# Designing a minibinder against a Chitinophaga DUF5018-related protein

A threonine in one of the target's loops stands out at this site, with an aspartate, an arginine and a leucine of the starting binder gathered around it. The target is a DUF5018-related domain-containing protein from Chitinophaga, possibly just one domain of it, and the binder is a helical protein of 87 residues.

Target sequence: MYNNRFKWPAGCLVMLLFMFTSCLKKDLPDYPLWDKSEIDNVYVEHRYESGQIYNGKPVVAYQRLTVASKTVDAATNTISITLAVPAANGSFTDAERAKVSINKLWVYFDISTAATMKGTNGTPAPGDPANASKSLTYTVTAANGQQKNWTLNLKF

Starting binder: DEREAVFEEAVDEALELAERAGVSKERVREEVREVKKHPFSDRPRRRLLEVLRDIMRNAKTEEDITRAYKVIAKIREYFAEELAVQQ

Computed backbone of the complex, before any changes:
């Protein structure tokens, strides 16, 4: 004997599937990041020869410089950073500390994972050494093609 | 396709640079798997880029720093292209 309770399973299954598909949106795009052309963080390093040799070339060590202050002018997309040189430590001796110069710094950035970045107006690519005695300029391009031009001013 | 071949080539370069920098190759492999598993989630992409930055920071020569940054740039282009298709 076929009963009416068994006739409802098909309708309930469709409703349940509909609810499951609505609840399983875990892989949705990280929507805010697609239009982001912001610089989220700036890192500044001094790089120097450690005194070791590898594969016939001097080994380069690094020392991250302290961001003593940072301001962002949203009207001009200008980041201004006052740097401080940390205390000597390990191969970053007092003699090496004295060599830190605005004329040769390594700059790295945090930007959206969906963005790309390049130096402009003679500013080298991030990761190449830069002379920061003048403003450094960059273009950040979001995944949707939106761009912002950024100016970075560094001083001690 | 061609995008995937470029990405795979960049990952192979990252593995070589990780070994040279003394950074775990398994960290690279793990985060690549997570990016492939969750192509639209920011966290796996961010973690992969963090591993690549560690490789760049631990690179022992200026040549390897440049190579690591080029890998980072290629991987960012791959992410941007992947996400732009979804607009």
């Amino acid at each position: 004997m076929y009963n009416n309770r068994f006739k409802w399973p098909a309708g309930c299954l469709v409703m349940l599937l509909f609810m499951f598909t609505s609840c399983l949106k875990k892989d949705l795009p990280d929507y805010p990041l697609w239009d982001k052309s912001e610089i989220d963080n700036v890192y500044v390093e001094h790089r120097y020869e450690s005194g070791q040799i590898y594969n016939g070339k001097p080994v380069v060590a690094y020392q991250r410089l302290t961001v003593a202050s940072k301001t962002v002018d949203a009207a001009t997309n200008t980041i201004s950073i006052t740097l401080a040189v940390p205390a000597a430590n390990g191969s970053f001796t007092d003699a090496e500390r004295a060599k830190v110069s605005i004329n040769k710094l390594w700059v790295y950035f945090d930007i959206s994972t969906a963005a790309t970045m390049k130096g402009t107006n003679g500013t080298p690519a991030p990761g190449d050494p830069a002379n920061a005695s003048k403003s450094l300029t960059y273009t950040v391009t979001a995944a949707n093609g939106q761009q912002k031009n950024w100016t970075l001013n560094l001083k001690f | 396709d061609e995008r995937e071949a470029v990405f795979e080539e960049a990952v192979d370069e990252a593995l070589e640079l990780a070994e040279r920098a003394g950074v775990s190759k398994e960290r690279v492999r793990e985060e690549v798997r997570e990016v492939k598993k969750h192509p639209f989630s920011d966290r796996p992409r961010r973690r992969l880029l963090e591993v690549l930055r560690d490789i760049m920071r631990n690179a022992k020569t200026e040549e390897d720093i440049t190579r690591a940054y080029k890998v980072i740039a290629k991987i960012r282009e791959y992410f941007a292209e992947e996400l732009a298709v979804q607009q």

All structures and binding changes here are computed predictions, not experimental observations. Each variant makes one change to the template, meaning the best design so far, and is compared with it. Residues belong to the binder unless marked as the target's.

## Around the target's T113 loop

Problem: Rate A80V, in helix 4, as positive, negative, or null for affinity.

Solution: Positive, the model predicts. Alanine only grazes target A114, T116 and A143, while valine rests against these and target A115. Its extra methyl groups probably fill a shallow hollow among these small residues. Although the backbone of D42 loses a hydrogen bond to target D30, A80V enters the template.

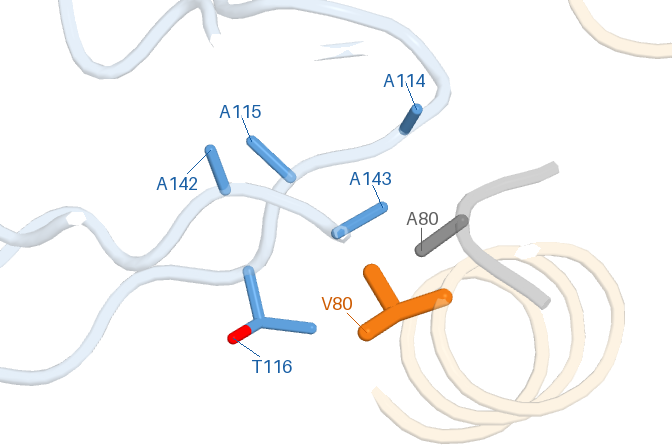
A80V beside target A114, A115, T116 and A143, with the old side chain gray, the new one orange and target residues blue. The close-ups each come from a single predicted structure, whose polar contacts are dashed; the text counts only contacts that most of the models share.

Problem: Is the R46M variant, altered in helix 3, predicted to be the better binder?

Solution: No, it is predicted to be worse, and R46 stays. Both side chains merely brush target T113, and F40 gains a contact with target W34, so the contacts do not explain the decline.

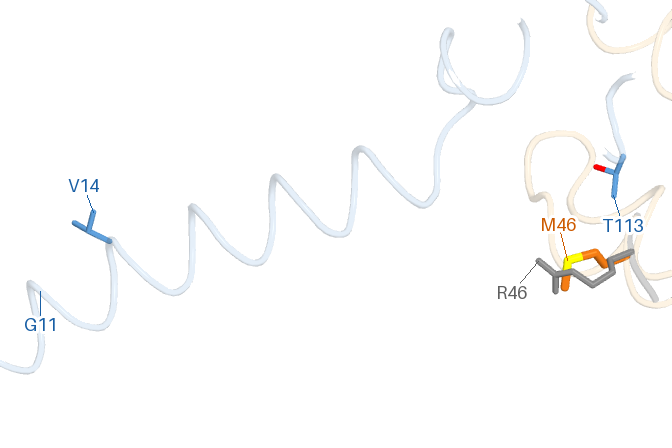
R46M with target G11, V14 and T113.

Problem: Describe how the V80F variant binds compared with the template.

Solution: It is predicted to bind far more weakly. Phenylalanine reaches target T141 and A142 but gives up target A114, and L83 leaves target W34. The ring may be too bulky to let helix 4 lie close.

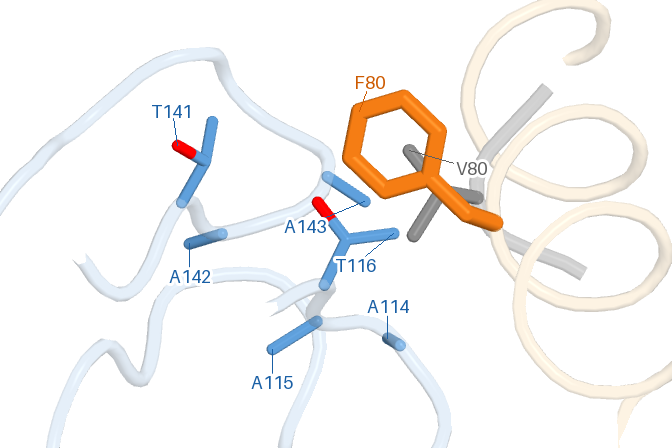
V80F with target A114 to T116 and T141 to A143.

Problem: Is R45F, in helix 3, expected to enhance or reduce affinity?

Solution: It is expected to reduce it greatly. Arginine lies against target T113 and hydrogen-bonds to it, a bond that a phenyl ring cannot supply. The variant cannot be placed reliably on the target, so its contacts are unknown.

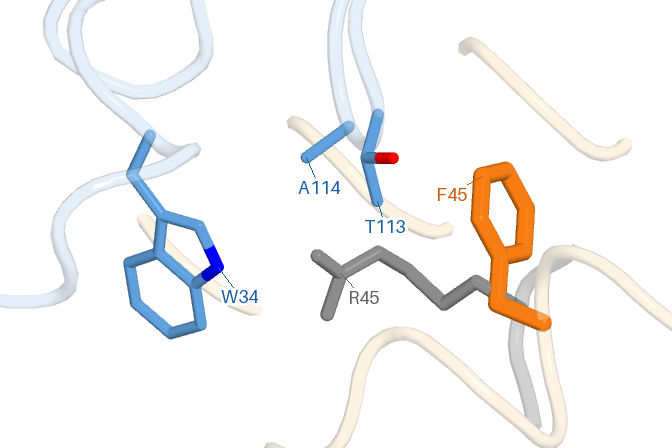
R45F with target W34, T113 and A114.

Problem: Assess whether the V80L variant is likely to gain or lose affinity.

Solution: A large loss is predicted, despite a new hydrogen bond from S41 to target D30. Like phenylalanine, leucine trades target A114 for T141. Hydrophobicity alone seems insufficient here, as even one more carbon than valine appears to spoil the fit.

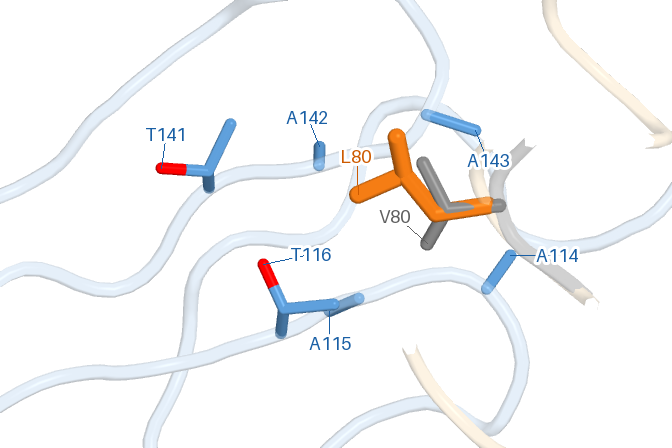
V80L with target A114 to T116 and T141 to A143.

## Along the target's strands and neighboring loops

Problem: Rate E62K, in helix 4, as positive, negative, or null for affinity.

Solution: Strongly negative, by prediction. Glutamate forms a salt bridge with target R47, whereas lysine only leans on target V60. Reversing the charge plausibly turns attraction into repulsion.

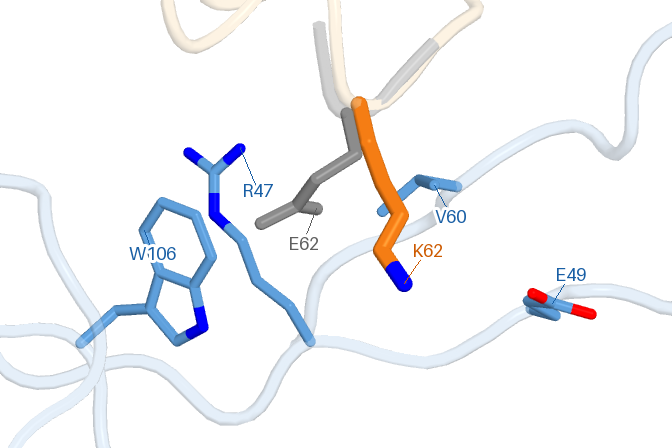
E62K with target R47, E49, V60 and W106.

Problem: Is the D42E variant, altered in helix 3, predicted to be the better binder?

Solution: Yes, it is predicted to be better, and it becomes the template. Aspartate's hydrogen bond to target T113 gives way to packing against the same residue. The charge is unchanged, so the benefit may come from the reach and surface of glutamate's extra methylene.

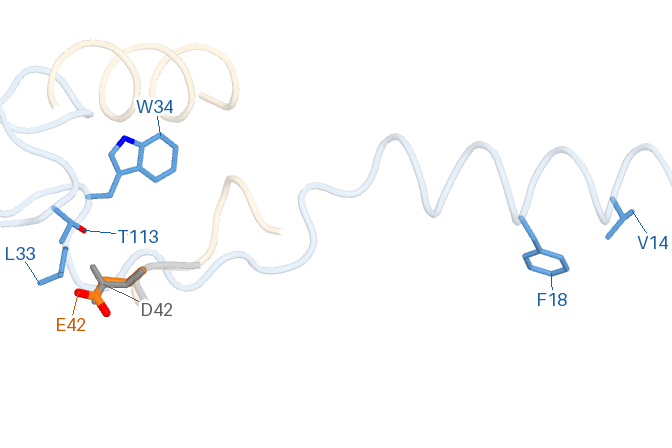
D42E with target L33, W34 and T113.

Problem: How does the R76Q variant, altered in helix 4, bind compared with the template?

Solution: Much more weakly, according to the model. Glutamine still touches target I111 but lacks arginine's hydrogen bond to the backbone of target S112. The shorter, neutral side chain probably cannot reach it.

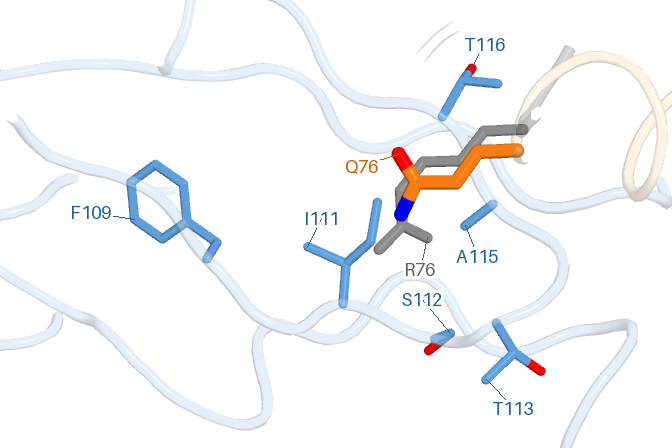
R76Q with target I111, S112 and T113.

Problem: Is M56Y, in helix 3, expected to enhance or reduce affinity?

Solution: It is expected to enhance it, and the change is carried forward. Methionine contacts only target Y108. Tyrosine also presses against target R47 and G127, hydrogen-bonding to the former through its own backbone and to the latter's backbone through its hydroxyl. A broad ring with a polar tip seems to suit this partly aromatic, partly polar patch.

Elsewhere, E62 gains a salt bridge with target K104, while R53 and R57 lose hydrogen bonds to the target's F109 backbone and Y62, respectively.

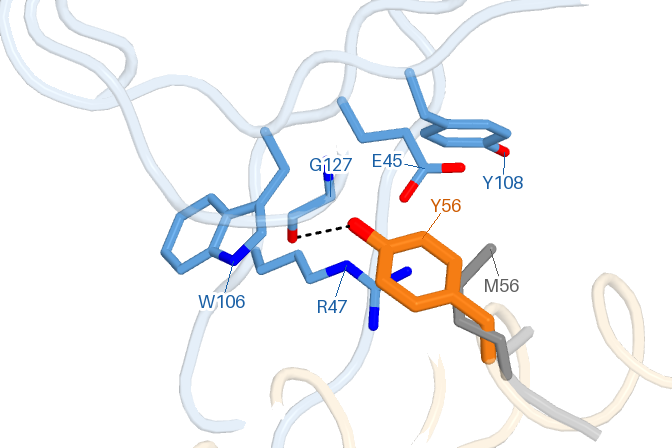
M56Y with target R47, W106, Y108 and G127.

## Back at target T113 to T116

Problem: Assess whether the R45N variant is likely to gain or lose affinity.

Solution: It is predicted to lose a great deal. Asparagine hydrogen-bonds to target Y31 and leaves target T113. E42 and L83 also meet target Y31, but L83 parts from target W34, and the Y56 hydrogen bond to target R47 and the E62 bridge to target K104 disappear. Such scattered effects suggest that the whole binder shifts.

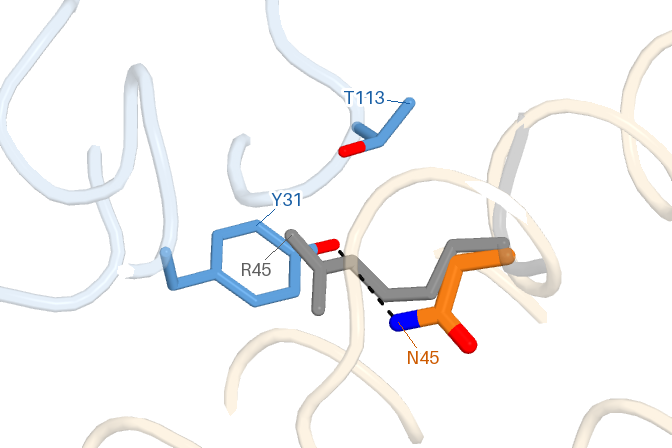
R45N with target Y31 and T113, the old binder overlaid on the new pose.

Problem: Rate V80P as positive, negative, or null for affinity.

Solution: Sharply negative in the model. Proline keeps none of valine's steady contacts. L83 also loses target W34 and A114, and E42 loses target L33. Lacking a backbone amide hydrogen, proline probably distorts helix 4.

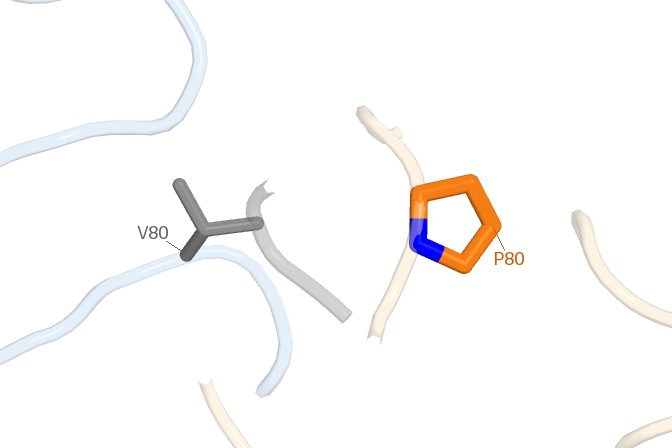
V80P, with the old binder overlaid on the new pose.

Problem: Is the R45K variant predicted to be the better binder?

Solution: No, it is predicted to be comparable, so R45 stays. Lysine lies against target Y31 and T113 without arginine's hydrogen bond. E42 and L83 also touch target Y31, and R57 forms a salt bridge with target E45. Set beside phenylalanine and asparagine, this suggests that a long, positive side chain matters more than that particular bond.

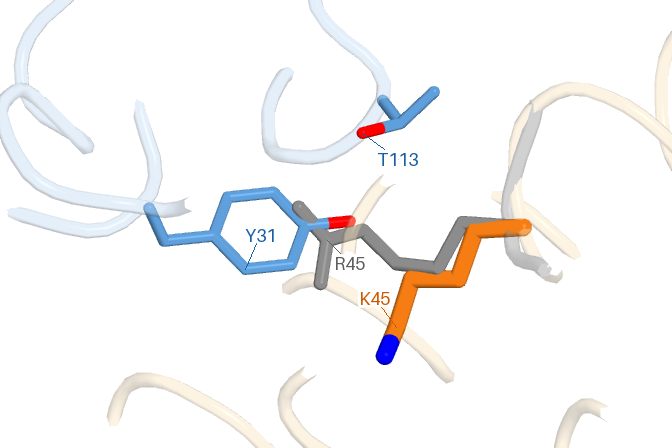
R45K with target Y31 and T113, the old binder overlaid on the new pose.

## The binder loop before helix 3

Problem: Describe how the F40R variant binds compared with the template.

Solution: Its predicted binding is about the same, and the change is not kept. Phenylalanine sits against target L28 and P29, while arginine only skims target P29 and D30. That hydrophobic contact apparently contributes little.

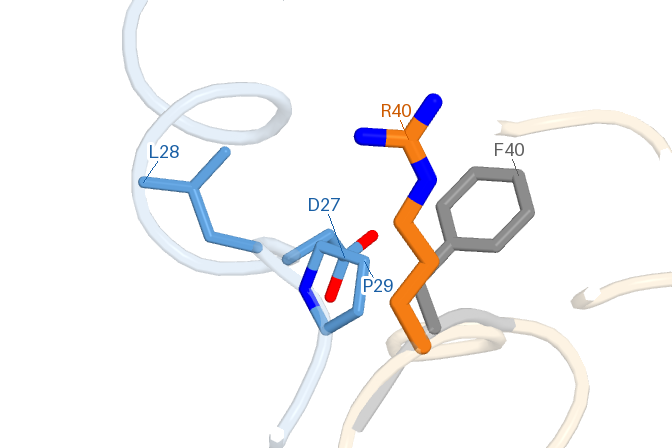
F40R with target D27, L28 and P29.

Problem: Is P39N expected to enhance or reduce affinity?

Solution: It is expected to do neither, and P39 stays. Neither residue holds a lasting contact with the target. R45 gains a hydrogen bond to the backbone of target T113, while E42 and V80 lose their packing against target T113 and T116, respectively.

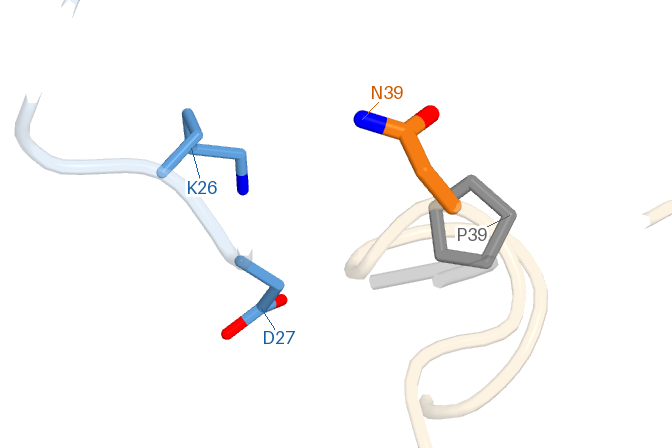
P39N with target K26 and D27.

## Helices 3 and 4 over target Y108 to T116

Problem: Assess whether the F79H variant, altered in helix 4, is likely to gain or lose affinity.

Solution: A loss is predicted. Phenylalanine scarcely reaches target T113, and histidine makes no stable contact. V80 loses target A115 and T116, E42 and R45 meet target Y31, and the R45 hydrogen bond moves to the backbone of target T113. F79 may help indirectly, by positioning its neighbor V80.

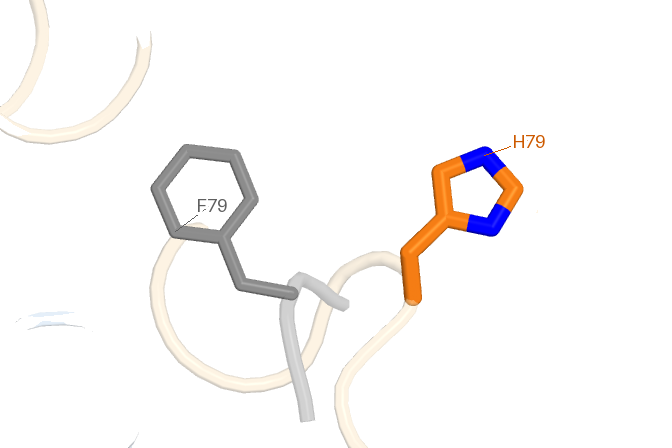
F79H, with the old binder overlaid on the new pose.

Problem: On a template that now carries E42 and Y56, is R45F positive, negative, or null for affinity?

Solution: Again the prediction is strongly negative. The ring touches target T113 without arginine's hydrogen bond. Y56 also loses its bond to the backbone of target G127, and E62 its bridge to target K104. Touching the threonine is apparently not enough.

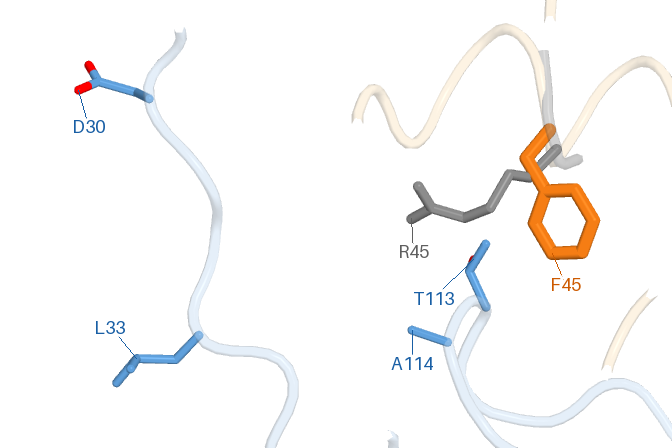
R45F with target D30, L33, T113 and A114.

Problem: Is the R53L variant, altered in helix 3, predicted to be the better binder?

Solution: No, it is predicted to be comparable, and R53 stays. Leucine keeps the contact with target Y108 but drops the salt bridge with target D110. That bridge may add little, or nonpolar packing may make up for it.

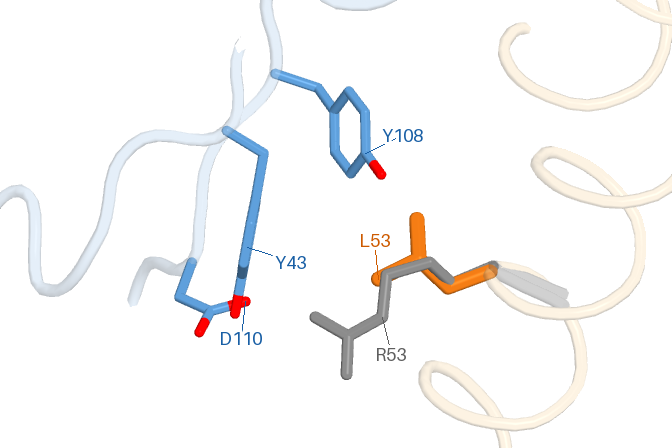
R53L with target Y43, Y108 and D110.

## The whole interface

The best design combines A80V, D42E and M56Y. It is predicted to bind far better than the starting design, and its interface is modelled with confidence.

Final binder: DEREAVFEEAVDEALELAERAGVSKERVREEVREVKKHPFSERPRRRLLEVLRDIYRNAKTEEDITRAYKVIAKIREYFVEELAVQQ

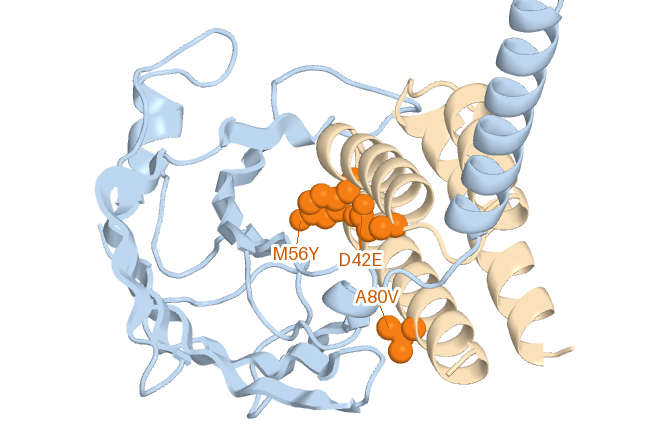
The final complex, with the target pale blue, the binder pale orange and the side chains from A80V, D42E and M56Y as orange spheres.

The predictions favor a compact, branched valine at binder position 80, against target A114 to T116 and A143, and a tyrosine at 56, packing and hydrogen-bonding among target R47, Y108 and G127. Beside target T113, they prefer glutamate to aspartate at 42 and a long, positive arginine or lysine at 45. They also favor glutamate at 62 near the target's basic residues and arginine at 76 to reach the backbone of target S112.

Binder positions 39, 40 and 53 tolerate the changes tried, whereas R46 and F79 appear worth keeping despite little direct contact. The predictions argue against leucine, phenylalanine or proline at 80, phenylalanine or asparagine at 45, charge reversal at 62 and glutamine at 76.